The surface this antibody covers is mostly helical, with a short loop at one edge, and it mixes acidic and basic side chains with exposed hydrophobic ones. It belongs to a DUF6966 domain-containing protein from Pseudomonas, and the sequence here may represent just one domain.

The target sequence is: MKDIRKISTTLARTAELLRTFGHPQWVDRLEECSLALPQDTAYAFSRLMSLYGGMGSINDVVLYENAKPLLDENNELQGLLSVLHQLCAGSH

The starting binder, an antibody Fv, is: VH: EVQLVESGGGLVKPGGSLKLSCAASGFTVSDHAMSWVRQTPEKRLEWVAMILPRSDRSYYPDSVKGRFTISRDNAKNTLYLQMSSLRSEDTAMYYCARIGRFSPLEYWGQGTLVTVSS VL: DIQMTQSPASQSASLGESVTITCLASQTVDNYVAWYQQKPGKSPQLLIYAASKLADGVPSRFSGSGSGTKFSFKISSLQAEDFVSYYCQQNLLSLMTFGGGTKLEIK

Modelled complex:
Amino acid sequence: MKDIRKISTTLARTAELLRTFGHPQWVDRLEECSLALPQDTAYAFSRLMSLYGGMGSINDVVLYENAKPLLDENNELQGLLSVLHQLCAGSH
Amino acid sequence: EVQLVESGGGLVKPGGSLKLSCAASGFTVSDHAMSWVRQTPEKRLEWVAMILPRSDRSYYPDSVKGRFTISRDNAKNTLYLQMSSLRSEDTAMYYCARIGRFSPLEYWGQGTLVTVSS
Amino acid sequence: DIQMTQSPASQSASLGESVTITCLASQTVDNYVAWYQQKPGKSPQLLIYAASKLADGVPSRFSGSGSGTKFSFKISSLQAEDFVSYYCQQNLLSLMTFGGGTKLEIK
């Protein structure tokens, strides 16, 4: 069973983190998924899952400040991406 | 300068149809999620349609689903609302709006009035 | 559907005072709440998004707060142009819903 509200709030927090560190193209893709919820969950999940894997996927994003990778923020990003994947990819 | 200008409202009998237009300038309409919102004579605001950026996917509340269709013409930079099977409760001022980040309605047009009466 | 209960429906106040308007959501909406101002005969205009963020060009006397289910909108140091109508809106899910509105009247 999908927890749409948790998926939506996790999308929002992921988008906020990505916007803060200069990734507006990823933010646009995440917000598009969020706008399709709850009426079009199959479409939203398909679009979201297509962001994972492949060349230049959302998993490849590294957050930087002053040309240095940010340890805590990258751990948070990867945690959020993992939770989204689990919530959207289960049993469907 | 972002500008949205609605047109096509008028008086229509119950069961009739109307097509509303929203001419957009200052931005490319297909790059943004767009919405129609109506305000009833009692001043209540109700969302009635949304269309995703760069796609034909659209969403509606149950009150209008199957009767209203949002669409756009990218060559004319224009958003549409096709309304059919109109009822008296559809009487309202109809606004088009651009959806911004965090999903607010960040820009609104001036509105076009639809009156459904026998 | 998520219901937004806005209160009060009307409020009287004097120039220079502060007022607070509340919206209660029937379910959590995180911080996905917007506030709009509507002057008579005009369309609504965005003031606040994400519960607390000011839209571009909005004076700092307007503020918003809250998360989850309870949200507040405050106008400090009321000016004459502020005596108009205000609406809250949740937009966490695509089925966006609005509060019933608050008409602010000069005393």

All the structures and outcomes that follow come from a model that predicts structures, and none has been tested in the laboratory. Numbering runs sequentially along each chain and follows no antibody scheme. Binder residues are marked heavy or light, and unmarked residues belong to the target.

At the start, CDR-H2 lies over the stretch from E32 to Y43, CDR-H3 reaches D28 and E31, and the light chain spans the helix from R5 to A12 and the loop from L37 to Q39. Each step makes substitutions in the baseline, meaning the best design so far.

The first step combines heavy F102Y with light D30E. The phenylalanine makes a backbone hydrogen bond to E31, and the aspartate rests against T9. Computed binding goes up, and both substitutions enter the baseline. Heavy Y102 keeps the backbone bond while packing against and hydrogen bonding to E16 and R19. Light E30 touches T9 and A12 and forms a salt bridge with R13, and light Y32 gains a hydrogen bond to E31. The added hydroxyl and the longer acid probably reach charged partners more easily, though their contributions cannot be separated.

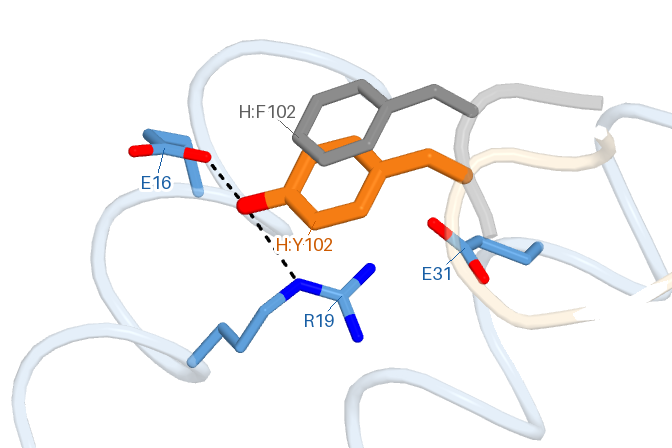
Heavy F102Y beside E16, R19 and E31, with the old side chain gray, the new one orange and target residues blue. Throughout, dashed lines are the polar contacts of just the one model drawn; only those that persist from model to model count as bonds in the text.

Next come heavy R57H and heavy Y59A, both in CDR-H2. The arginine forms a salt bridge with D40 and lies against Y43, while the tyrosine covers A36, Q39 and D40 and hydrogen bonds to D40. The variant ranks far worse and is dropped. The model cannot place it reliably, so there are no new contacts to read. Removing both partners of D40 is a plausible cause.

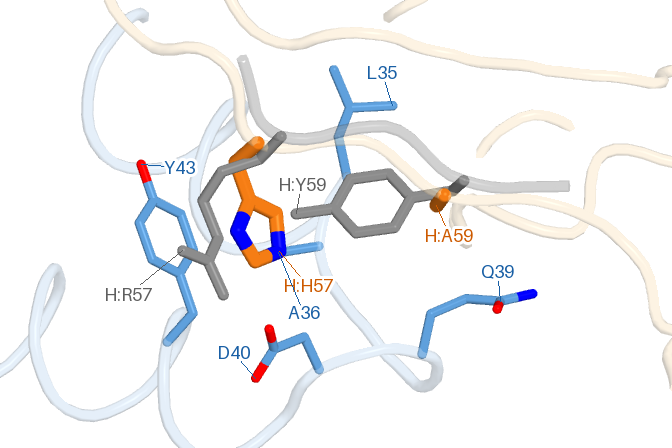
Heavy R57H and Y59A near A36, Q39, D40 and Y43.

Heavy R57W changes only the arginine that meets D40 and Y43. This is a far poorer predicted binder, and the baseline stands. Again the pose is uncertain, but the loss now traces to a single position. Tryptophan has no charge to offer D40, and its bulk may fit badly.

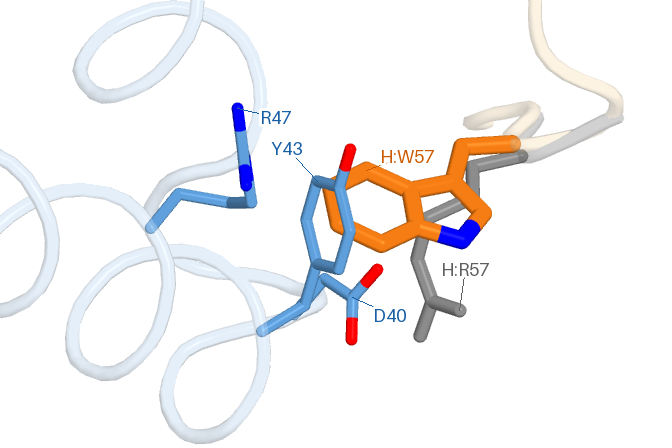
Heavy R57W laid onto the earlier design's pose, with D40, Y43 and R47.

The following step pairs heavy P53W with light E30D. The proline, in CDR-H2, only grazes E32, whereas the CDR-L1 glutamate contacts T9 and A12 and bridges to R13. Computed binding holds about level, so neither substitution is kept. The tryptophan settles against E32, while the shorter aspartate loses the salt bridge and hardly reaches its helix. A gain may cancel a loss, or both effects may be small.

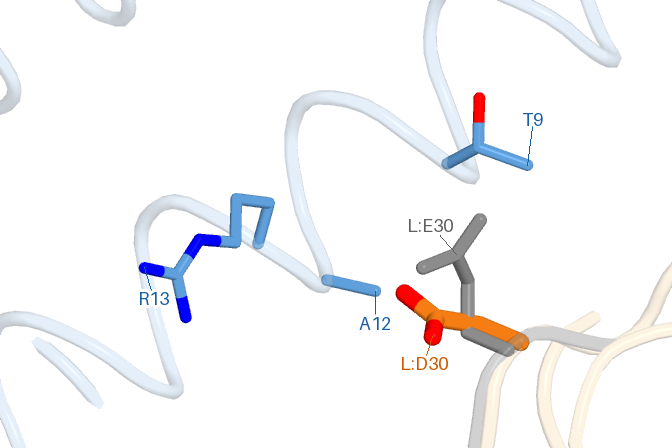
Light E30D facing T9, A12 and R13.

Heavy L52I and heavy Y59N replace a leucine lying on L35 and the tyrosine that spans A36, Q39 and D40. The design ranks far worse and is set aside. The isoleucine touches A36 instead. The asparagine contacts Q39 and hydrogen bonds to the L35 backbone but leaves D40, and light L92 loses a backbone hydrogen bond to S34. A short amide probably cannot match the ring's coverage, though the change in branching at heavy 52 may also cost something.

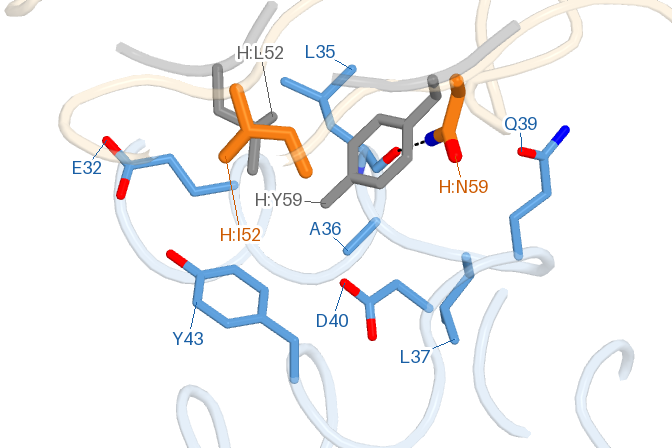
Heavy L52I and Y59N among L35, A36, Q39 and D40.

In CDR-H3, heavy S103L replaces a serine that just brushes L35. The result is a better predicted binder and becomes the baseline. The leucine packs against both E31 and L35. As the only substitution it earns the credit, probably because it fills space beside a hydrophobic side chain and the nonpolar stem of a glutamate.

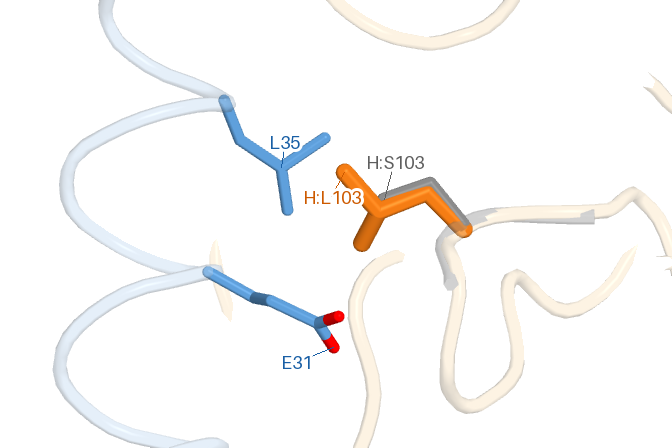
Heavy S103L next to E31 and L35.

Heavy R101N comes together with light L93Y. The arginine forms a salt bridge with D28 but sits near the similarly charged R19, and the leucine touches L37. The ranking is essentially unchanged, and the baseline stays. The asparagine makes only glancing contact, the tyrosine lies against R5 and S8, and heavy Y102 gains packing on E16. Relief from repulsion may offset the lost salt bridge, although the light substitution blurs that reading.

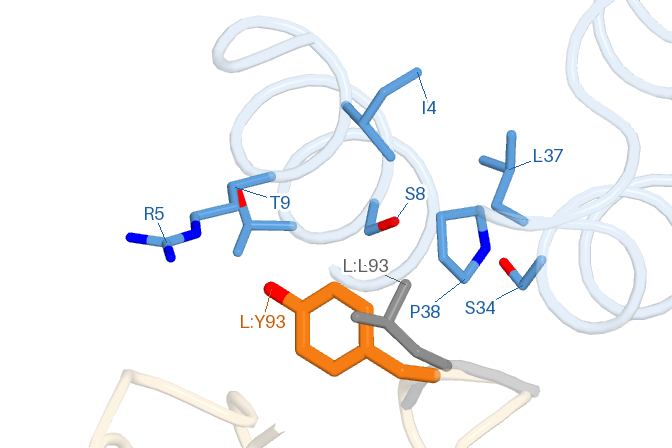
Light L93Y with R5, S8, L37 and neighboring target residues.

Heavy P53N and light L95H alter a proline that now rests on E32 and a CDR-L3 leucine lying over P38 and Q39. Computed binding goes down, so both are discarded. The asparagine scarcely meets E32, and the histidine trades the leucine's packing for a hydrogen bond to Q39. That bond, which competes with water, may not repay the lost nonpolar contact.

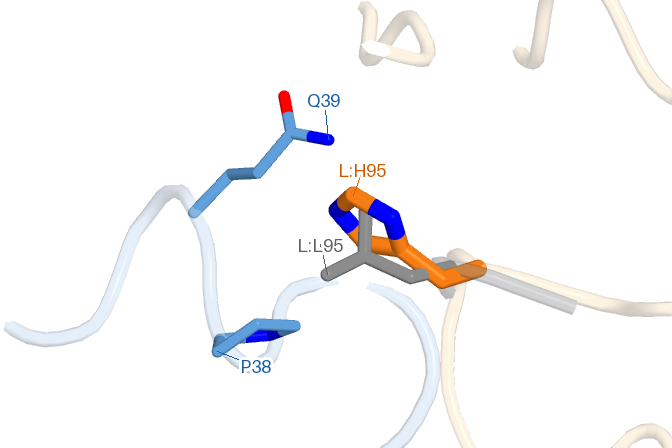
Light L95H beside P38 and Q39.

Another step makes heavy L52W and light S94T. The leucine contacts L35 and Y43, and the serine touches L35 and hydrogen bonds to the backbone of L35 and L37. This pair ranks far worse and is not kept. The threonine preserves those bonds and the tryptophan spreads across E32, L35, A36 and Y43, but heavy Y59 loses its hydrogen bond to D40. The large ring may disturb its neighbor, so a wider footprint need not help.

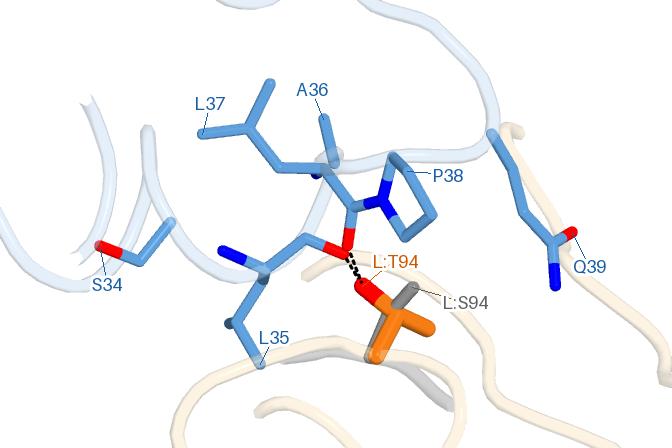
Light S94T along the target stretch from S34 to Q39.

Heavy R57D and light L92M replace the arginine at D40 and Y43 and a leucine resting on S8. Computed binding falls steeply, leaving the baseline in place. No trustworthy pose emerges. An acid facing D40 would turn attraction into repulsion, which is the likelier explanation, though the methionine is not tested alone.

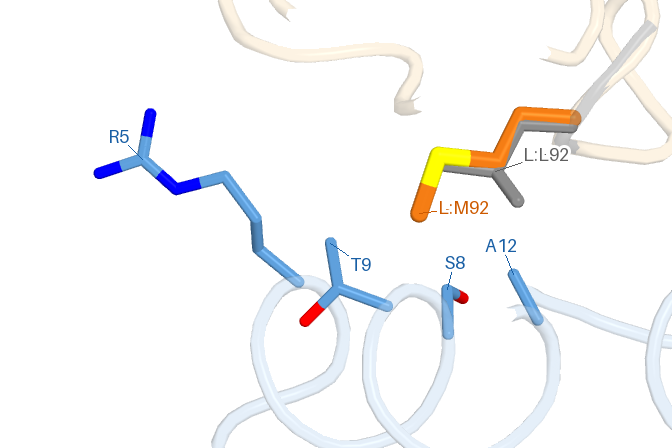
Light L92M laid onto the earlier design's pose, with R5, S8, T9 and A12.

Heavy R57Y, made by itself, puts a phenol ring in place of that same partner of D40 and Y43. It ranks worse, and the arginine stays. The tyrosine still lies against Y43 but no longer engages D40. Farther away, light Y32 gains a hydrogen bond to R19, heavy R101 is no longer close to R19, and heavy Y102 loses its bond to E16. Aromatic packing apparently cannot stand in for the salt bridge.

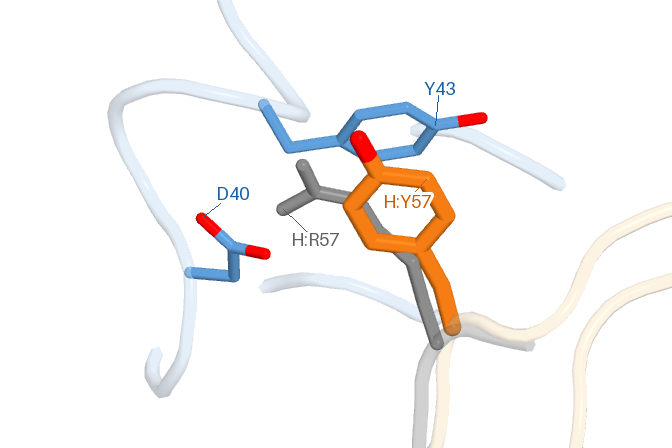
Heavy R57Y opposite D40 and Y43.

Heavy R101G and light N91G each remove a side chain. The arginine pairs with D28 while lying close to R19, and the asparagine has no consistent target contact. Computed binding rises, and both glycines join the baseline. Heavy G101 only skims R19 and E31, and light G91 still makes no steady contact. Packing is gained by heavy Y102 on E16 and by light L92 on T9 and A12. In exchange, heavy Y102 loses its hydrogen bond to R19, light S94 its bond to the L35 backbone, and light L93 its contact with L37. Less repulsion and freer loops may explain the improvement, but these mixed changes do not settle it.

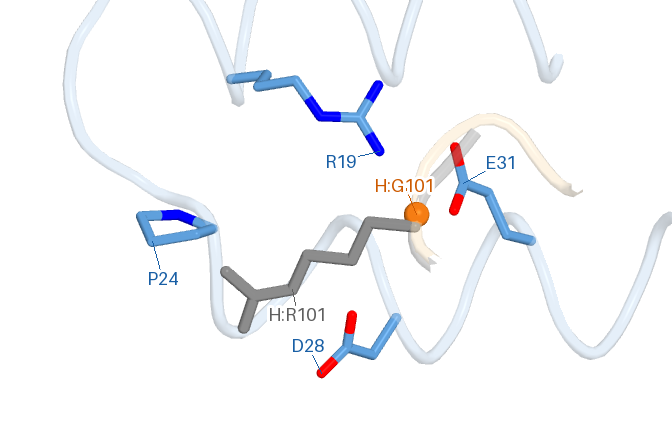
Heavy R101G near R19, P24, D28 and E31.

Heavy Y59M and heavy Y102W replace tyrosines that hydrogen bond to D40 and E16, respectively, and pack on the surrounding surface. The variant is a much poorer predicted binder and is dropped. The methionine still covers A36 and Q39, and the tryptophan E16 and R19, but both of those bonds disappear. Heavy R57 also stops packing on D40, and CDR-L3 shifts contact from T9 and A12 toward S34 and L35. The missing hydroxyls are a likely cause, in unknown proportion.

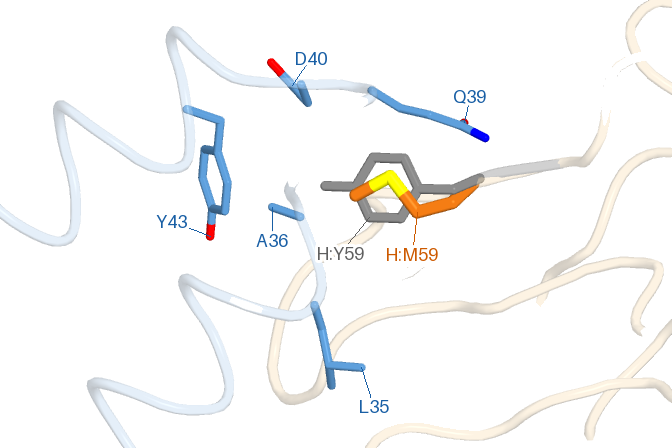
Heavy Y59M beside A36, Q39 and D40.

Heavy R54N and light S94V change an arginine salt-bridged to E32 and a serine that by now only brushes L37 and P38. The design ranks worse, so the baseline holds. The asparagine has no stable partner. The valine packs on L35, L37 and Q39 and bonds backbone to backbone with L37, but light L92 loses T9 and light L95 loses L35. The broken salt bridge and displaced packing may outweigh what valine adds.

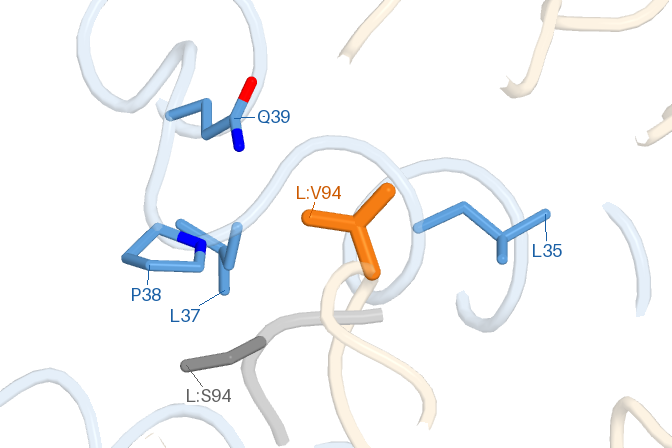
Light S94V with L35, L37, P38 and Q39, the old binder laid onto the new pose.

Heavy P53H and heavy Y102Q replace the proline on E32 and the tyrosine that covers E16 and R19. Computed binding drops sharply, and neither is adopted. The histidine keeps E32 and adds a hydrogen bond to D28, while the glutamine keeps R19 and the backbone bond to E31 but loses E16. Heavy R54 gains a salt bridge with D28 yet approaches the positive R29, and light L92 and L95 lose packing. Losing the ring at heavy 102 plausibly hurts, as may the CDR-H2 rearrangement.

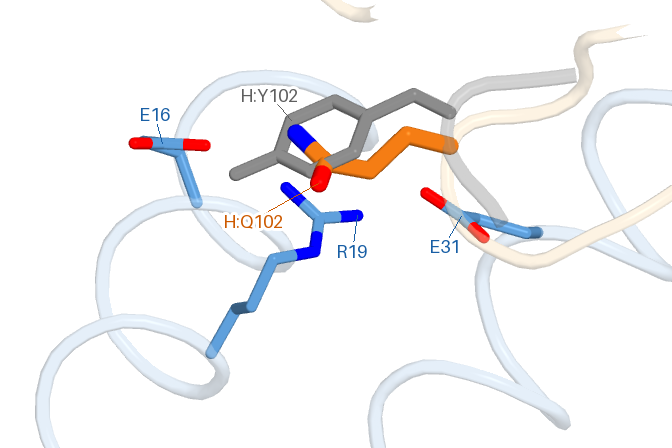
Heavy Y102Q near E16, R19 and E31.

The best design overall carries heavy R101G, F102Y and S103L with light D30E and N91G. It ranks far better than the start, and its interface is predicted with confidence.

Its sequence is: VH: EVQLVESGGGLVKPGGSLKLSCAASGFTVSDHAMSWVRQTPEKRLEWVAMILPRSDRSYYPDSVKGRFTISRDNAKNTLYLQMSSLRSEDTAMYYCARIGGYLPLEYWGQGTLVTVSS VL: DIQMTQSPASQSASLGESVTITCLASQTVENYVAWYQQKPGKSPQLLIYAASKLADGVPSRFSGSGSGTKFSFKISSLQAEDFVSYYCQQGLLSLMTFGGGTKLEIK

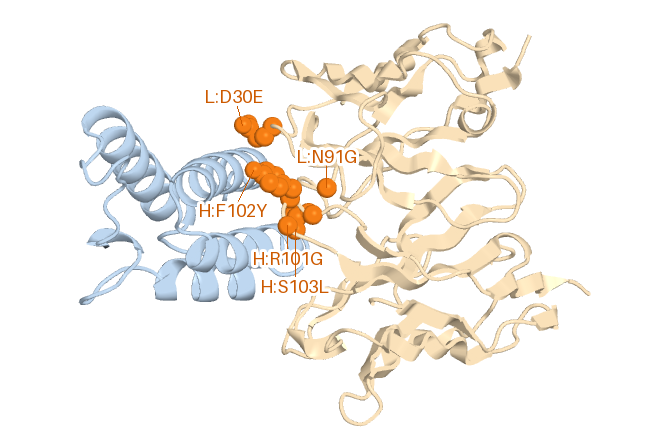
The whole final complex, with the target pale blue, the binder pale orange and side chains that differ from the start as orange spheres.

Against this target, the predictions favor arginine at heavy 57 and tyrosine at heavy 59, which together engage D40 and cover its neighbors. Around L35 they favor medium-sized hydrophobic side chains, as at heavy M50, L52 and L103 and light L95. Tyrosine at heavy 102 suits E16 and R19. With less certainty, they favor arginine at heavy 54 for E32, glutamate at light 30 for R13, and glycines at heavy 101 and light 91, which are tested only together. The clearest thing to avoid is losing the positive charge at heavy 57. Designs that replace the heavy 59 or 102 tyrosine, reshape heavy 52, or trade packing for polar groups at heavy 53 and light 95 also fare worse, although each of those lessons rests on paired substitutions.